# Redesigning a minibinder for a Rhizobium DUF2274 protein

The target is a DUF2274 domain-containing protein from Rhizobium.

Target sequence: MFSDQGKGPPPKGPMDPELLEIIYKNVEMVHKAARLKTPPHKLAVIAAEMYNELLGRVVDVRDRAIVEAVIPILGNELRKRLLEATSEPGSGKRSAS

Starting binder: SLEEIRRTLERIYNGVYRASIRELRRFAREAERVLKRLAREMDEAYARGEKDNRELHIVFMQFLILLPIIRPRIRRLRRERRRRRGRGAAGQ

Predicted complex (target, then binder):
């Protein structure tokens, strides 16, 4: 029973360009919404990190429905981290009203 | 060319789970060279104001994801080999 599961070939994660493009676009959109001018190679690094977070959250990255539900959550967490990294993100509802 | 880089990626990915320690070290060096080349190409294109090459970004991500697979596997295989060689010397 257990002899096949420990040594089987891995899922297509690194070779799945469609999944990686979804993640990269999410990271790009989050940075654009935060008005950050981030070089493309840095966006790619952040996207690779998000892929690793996805691996920690999802049992099987081949389950596209679950992956597509989780990626926006990771994107929102990234947005929050970007806002925390700036001392005062434009609070929008400032007392000037 | 990007096609050569993709062939390298495929070769490493297809071989990484069956590779010897020597082959894994070679894969790591190849991946590091590709990452340095791609990072430089992306930085230069950005400095020139060129349009983003999304395919280049994706291949860059694929190598970034592969490299942390290779290095821990080398360490694991080394431990397994030492355990097999050292069975009669336990307790030292």
């Amino acid at each position: 029973m257990f002899s096949d599961q420990g040594k089987g070939p891995p899922p297509k994660g690194p070779m799945d360009p469609e999944l990686l493009e979804i993640i990269y676009k999410n990271v790009e959109m989050v940075h654009k919404a935060a008005r950050l001018k981030t070089p493309p190679h840095k966006l790619a690094v952040i996207a690779a990190e998000m892929y690793n977070e996805l691996l920690g959250r999802v049992v099987d990255v081949r389950d596209r429905a679950i992956v597509e539900a989780v990626i926006p959550i990771l994107g929102n967490e990234l947005r929050k981290r970007l806002l925390e990294a700036t001392s005062e993100p434009g609070s929008g509802k400032r007392s000037a009203s | 060319s990007l096609e050569e880089i993709r062939r390298t990626l495929e070769r490493i990915y297809n071989g990484v789970y069956r590779a010897s320690i020597r082959e894994l070290r070679r894969f790591a060096r190849e991946a590091e060279r590709v990452l340095k080349r791609l990072a430089r190409e992306m930085d230069e294109a950005y400095a020139r104001g060129e349009k983003d090459n999304r395919e280049l970004h994706i291949v860059f991500m694929q190598f970034l994801i592969l490299l942390p697979i290779i290095r821990p596997r080398i360490r694991r295989l080394r431990r397994e080999r030492r355990r097999r060689r050292g069975r009669g010397a336990a307790g030292q």

Every structure and every verdict on binding here comes from computation, with no experiment behind it.

## Y17W and F60L

Q: The binder's loop residue Y17 grazes target P10, while F60, in its third helix, rests on target A44 and V45. What do Y17W and F60L do together?

A: Predicted binding is much weaker. W17 settles against target P10, and L60 meets target H41 and A44 but leaves V45. The smaller leucine may cover that helix less well, though this variant cannot separate the swaps.

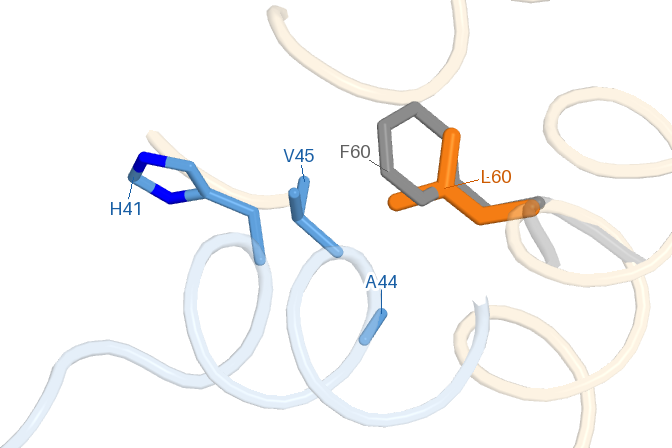
F60L is shown with the old side chain gray, the new one orange, and target H41, A44 and V45 blue. In every panel, a dashed line is a polar contact in that particular model; the discussion ignores those that don't recur across predictions.

## Y17F and R54L

Q: Binder R54, in helix 3, lies against target E21, Y24 and K25 and forms salt bridges with E21 and E28. How does R54L fare alongside Y17F, near target P10?

A: The variant is about as likely to bind, by the model, so the starting design remains the current lead. F17 contacts target P11, and L54 keeps target E21 and Y24. Losing the salt bridges may be offset by removing a positive charge beside target K25.

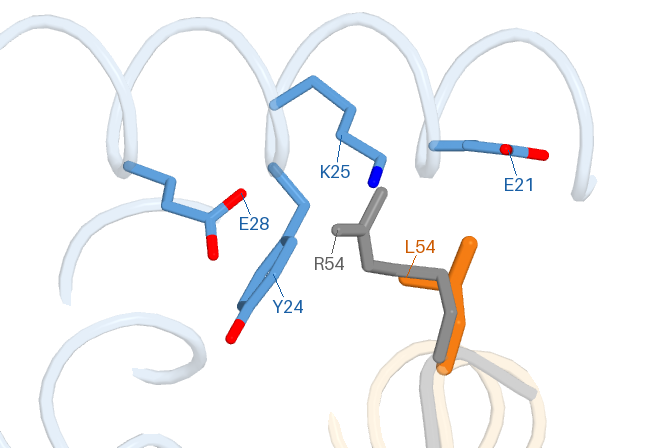
R54L is shown with target E21, Y24, K25 and E28.

## I58N and L64D

Q: In binder helix 3, I58 touches target P17, L20 and E21, and L64 touches target V45 and A48. What follows from I58N and L64D?

A: This is a poorer predicted binder. N58 hydrogen-bonds to the backbone of target P17 but loses L20 and E21, while D64 retains only target A48. Polar side chains probably suit these largely nonpolar patches badly, although either swap could be responsible.

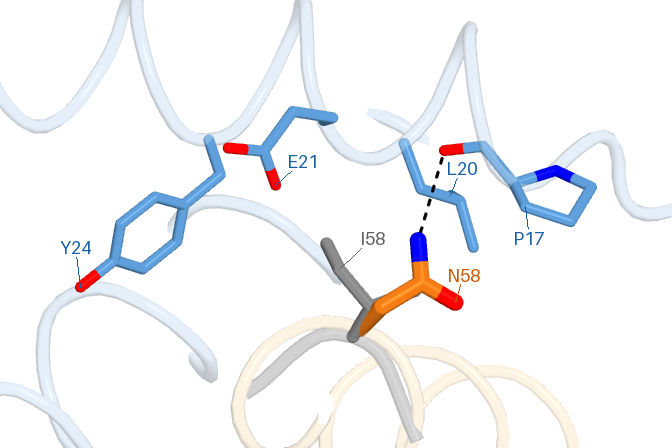
I58N appears beside target P17, L20, E21 and Y24.

## M61W

Q: Binder M61 reaches from helix 3 in among target L20, Y24, A44 and A47. What happens with M61W?

A: The variant is predicted to bind far worse, and the model cannot place it reliably on the target. A flexible methionine can adapt to the space between the target's helices, where a rigid tryptophan is probably too bulky.

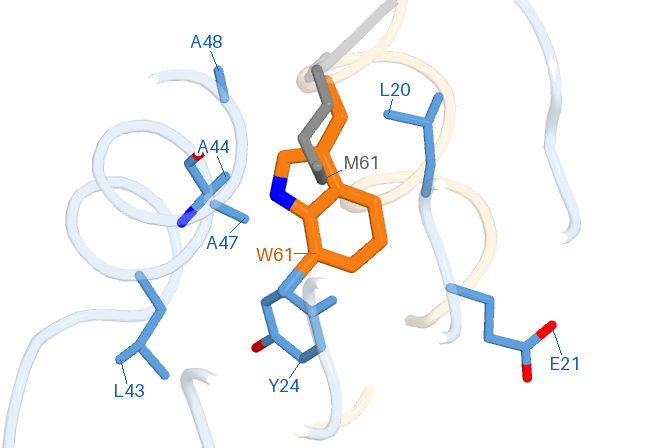
M61W is drawn with target residues including L20, Y24, A44 and A47.

## T8A and E55A

Q: Neither T8 in binder helix 1 nor E55 in helix 3 holds a steady contact with the target. What is the effect of T8A with E55A?

A: Predicted binding is essentially unchanged, and neither swap is kept. The alanines also make no lasting contact, which may explain the indifference. Elsewhere, binder A39 meets target H41, and binder Q62 shifts its hydrogen bond from the backbone of target P14 to that of M15.

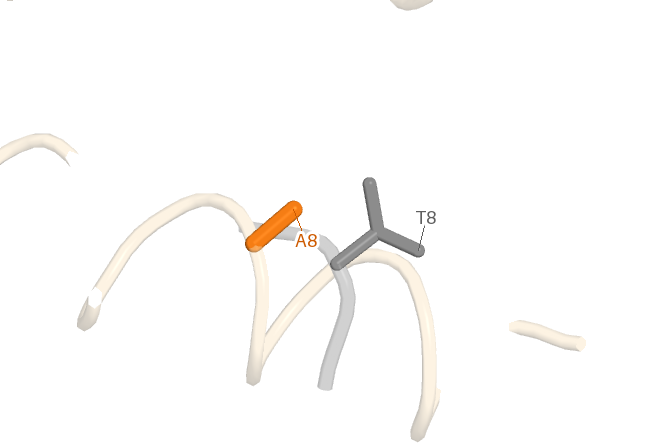
T8A is shown with no target residue near enough to draw.

## F60L

Q: Binder F60 covers target A44 and V45. What does F60L do alone?

A: Predicted binding is weaker. L60 again trades target V45 for H41, suggesting that the broad aromatic ring suits this surface better. The loss is larger when Y17W accompanies it, so tryptophan at binder position 17 appears to add a cost in that pairing.

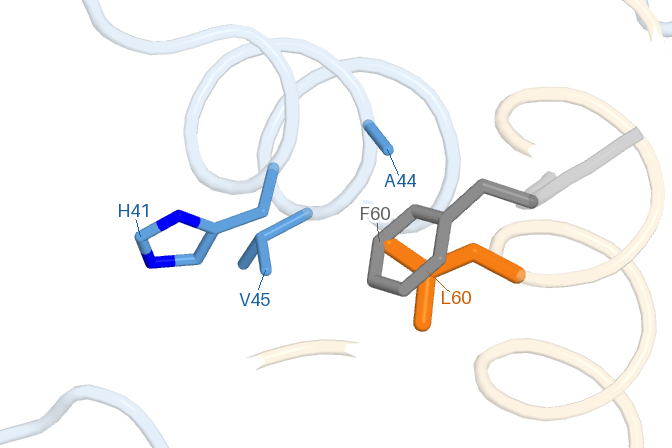
F60L appears against target H41, A44 and V45.

## L9R and I65V

Q: L9 in binder helix 1 leans on target M15, and I65 in helix 3 contacts target P14, L20 and Y51. How do L9R and I65V compare with the current lead?

A: The variant is much less likely to bind, by the model. R9 has no stable partner, and V65 touches target M15 and Y51 but not P14 or L20. Binder I58 also loses target L20, and binder M61 loses target A47. Looser hydrophobic packing is a plausible cause, with each swap's share unknown.

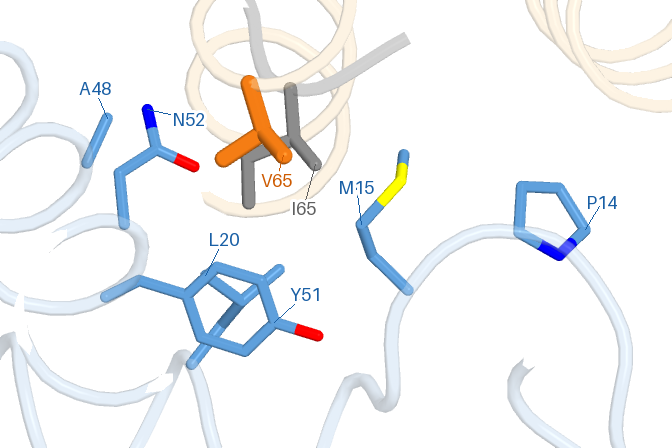
I65V is shown with target residues including P14, M15, L20 and Y51.

## Y46F and Q62N

Q: Y46 in binder helix 2 lies over target P39 and P40. Binder Q62, in helix 3, hydrogen-bonds to the backbone of target P14 and touches L20. What comes of Y46F with Q62N?

A: The result is a much poorer predicted binder. F46 keeps the proline contacts, while N62 touches target P14 and M15 without the hydrogen bond or the L20 contact. Asparagine may be too short for glutamine's role, though the loss of the tyrosine hydroxyl could also matter.

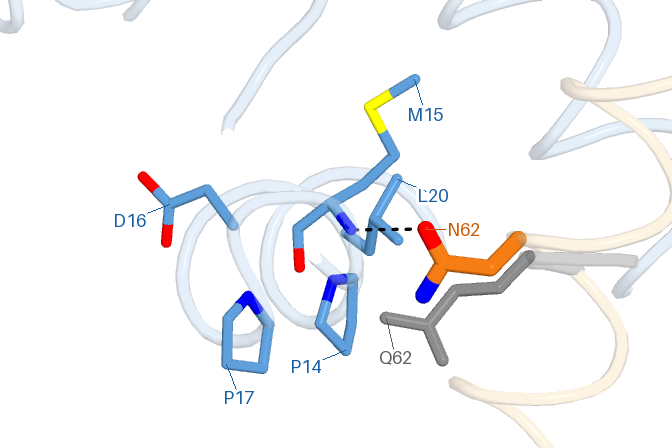
Q62N is drawn beside target P14, M15, D16, P17 and L20.

## Y17R

Q: The binder's Y17 only brushes target P10. What does Y17R change?

A: The variant is predicted to bind about equally well, and the current lead stays. R17 makes no persistent target contact, so the tyrosine's glancing touch probably contributes little.

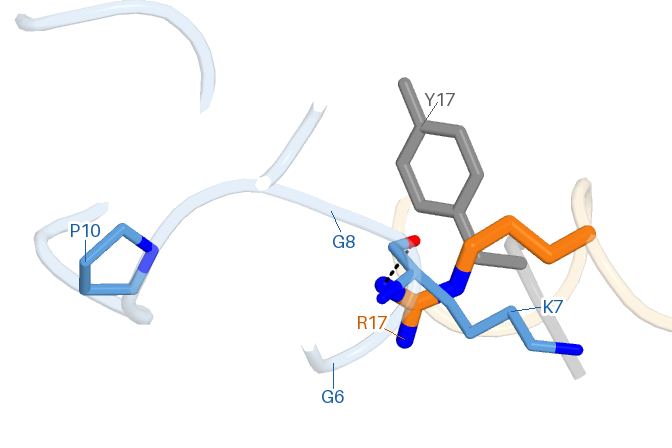
Y17R appears near target G6, K7, G8 and P10.

## E10R and D43N

Q: E10 in binder helix 1 sits against target M15, and D43 in helix 2 hydrogen-bonds to target H41. What happens when E10R and D43N replace both acids?

A: Predicted binding is far weaker. R10 leaves target M15 and only skims P10 and P11, while N43 touches target H41 without a hydrogen bond. Either lost interaction could matter, as could adding net positive charge to an already arginine-rich binder.

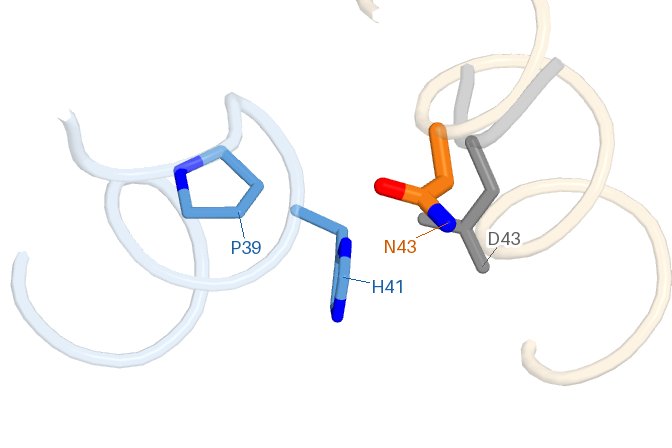
D43N is shown with target P39 and H41.

## Y17F and Q62Y

Q: Binder Y17 lightly touches target P10, and binder Q62 bonds to the target's P14 backbone while contacting L20. How do Y17F and Q62Y fare?

A: By the model, this variant is far less likely to bind, and no dependable bound arrangement emerges. Q62Y is the likelier cause, since Y17F is tolerated alongside R54L. A tyrosine ring may not fit where glutamine's slender amide meets the target loop.

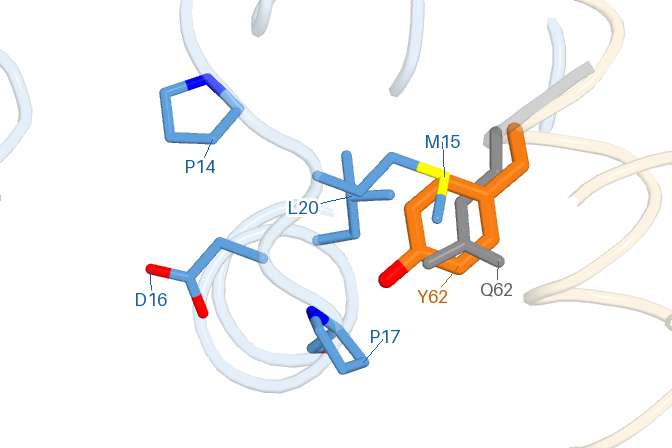
Q62Y appears with target P14, M15, D16, P17 and L20.

## A39G and I69Y

Q: A39 in binder helix 2 has no steady target contact, and I69 in helix 3 just reaches target P14. What do A39G and I69Y bring?

A: Predicted binding is stronger, and this variant becomes the current lead. G39 grazes target H41, and Y69 grazes target L55. Such faint contacts do not explain the gain or show which swap produces it.

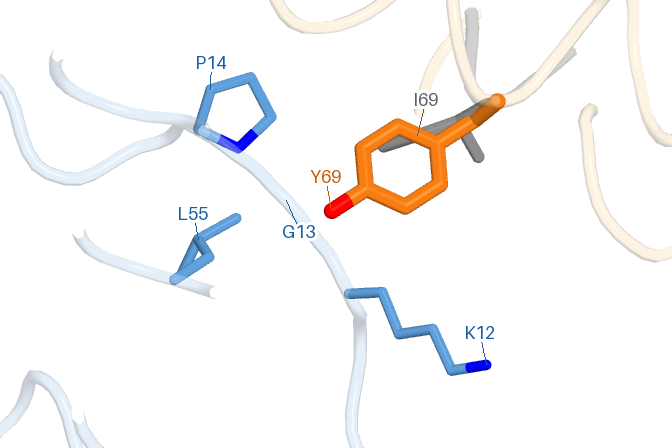
I69Y is drawn with target K12, G13, P14 and L55.

## I65F

Q: In the current lead, binder I65 nestles against target L20, A48 and Y51. What is the outcome of I65F?

A: It gives a far poorer predicted binder, whose position on the target is uncertain. Phenylalanine is also hydrophobic, so size or shape is the likely problem. The earlier loss with valine is consistent with a close fit here, although that variant also carries L9R.

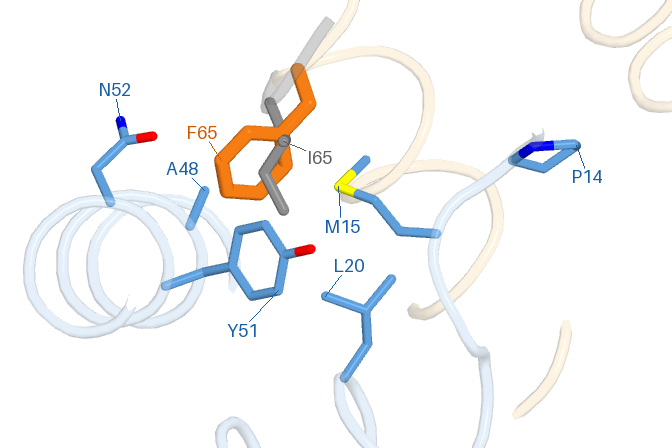
I65F is shown among target residues including L20, A48 and Y51.

## L64F and Y69I

Q: Binder L64 rests on target V45 and A48, while binder Y69 brushes target L55. What happens with L64F plus Y69I, which restores the original isoleucine?

A: The variant is predicted to bind better and takes over as the current lead, carrying A39G and L64F. F64 keeps target V45 and A48 and extends to E49, whereas I69 has no regular contact. Binder M61 also gains target A48, and binder L9 and E10 gain target P14. Wider coverage by the ring is a reasonable explanation, but L64F is not tested alone.

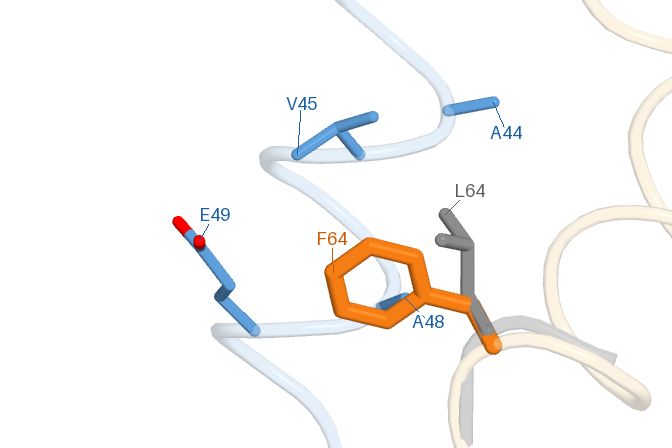
L64F appears against target A44, V45, A48 and E49.

## R54W

Q: Binder R54 now contacts target E21 and Y24, sits near K25 and forms a salt bridge with E28. How does R54W compare?

A: It is predicted to bind worse. W54 touches target E21 and K25 but loses Y24 and the salt bridge. The earlier R54L variant gives up the charge without an evident cost while keeping target Y24, so tryptophan's bulk or that lost contact may matter more than charge.

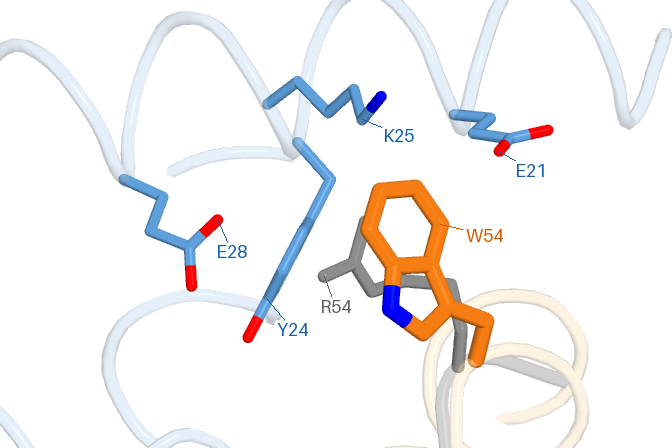
R54W is drawn beside target E21, Y24, K25 and E28.

## H57V

Q: H57 in binder helix 3 hydrogen-bonds to target Y24 and lies against both Y24 and P40. What does H57V do?

A: The variant is more likely to bind, by the model, and H57V joins the current lead. V57 stays against target Y24, while binder loop residue D52 takes over the hydrogen bond to Y24 and the contact with P40. The smaller valine may let that loop approach, outweighing contacts lost elsewhere with target P14 and A48.

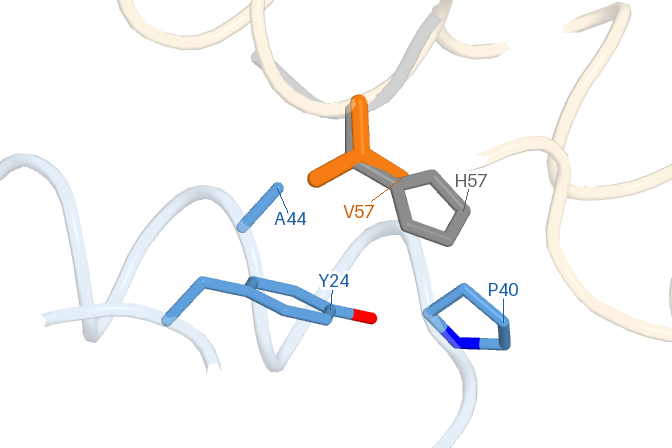
H57V is shown with target Y24, P40 and A44.

## Y17Q and F60Y

Q: Binder Y17 now has no consistent target contact, and binder F60 spans target H41, A44 and V45. What results from Y17Q with F60Y?

A: Predicted binding stays about level, so neither swap is carried forward. Q17 remains unengaged, while Y60 keeps the ring's contacts and adds a hydrogen bond to target H41. That bond may only repay the cost of taking the hydroxyl out of water.

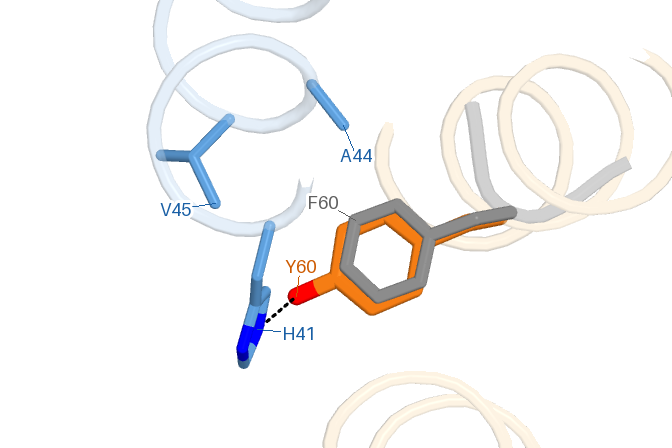
F60Y appears beside target H41, A44 and V45.

## The design with A39G, H57V and L64F

The best design overall carries A39G, H57V and L64F, and its predicted binding is much stronger than that of the starting binder.

Final binder: SLEEIRRTLERIYNGVYRASIRELRRFAREAERVLKRLGREMDEAYARGEKDNRELVIVFMQFFILLPIIRPRIRRLRRERRRRRGRGAAGQ

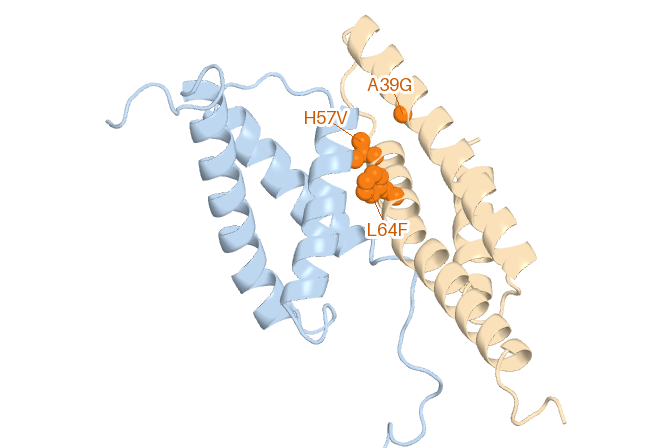
The whole final complex is shown with the target pale blue, the binder pale orange and the side chains that differ from the start as orange spheres.

## What this target wants from a binder

The predictions favor a closely fitted, mostly nonpolar face on binder helix 3. Binder I58, M61 and I65 gather around target L20, with M61 also reaching target Y24, A44, A47 and A48. Aromatic rings at binder positions 60 and 64 cover the target helix from H41 to E49. At 60, phenylalanine is preferred to leucine and tyrosine appears acceptable, while the support for F64 comes from a paired swap. At binder position 57, a small nonpolar valine is favored, with binder D52 supplying the hydrogen bond to target Y24.

Around this face, the favored designs keep binder Q62 for bonding to the target's P14 and M15 backbone, binder D43 for target H41, binder L9 and Y13 against target M15, and binder Y46 over target P39 and P40. Where these are swapped, it is always with a second change, so their individual importance is uncertain. Binder G39 is retained without a clear structural explanation. Binder position 17 accepts several side chains, and position 54 seems to take arginine or leucine.

The predictions argue against tryptophan at binder positions 54 and 61, and probably 17, and against phenylalanine at 65. Paired swaps also caution against replacing Q62 with asparagine or tyrosine, making positions 58 and 64 polar, or putting arginine at 9 or 10.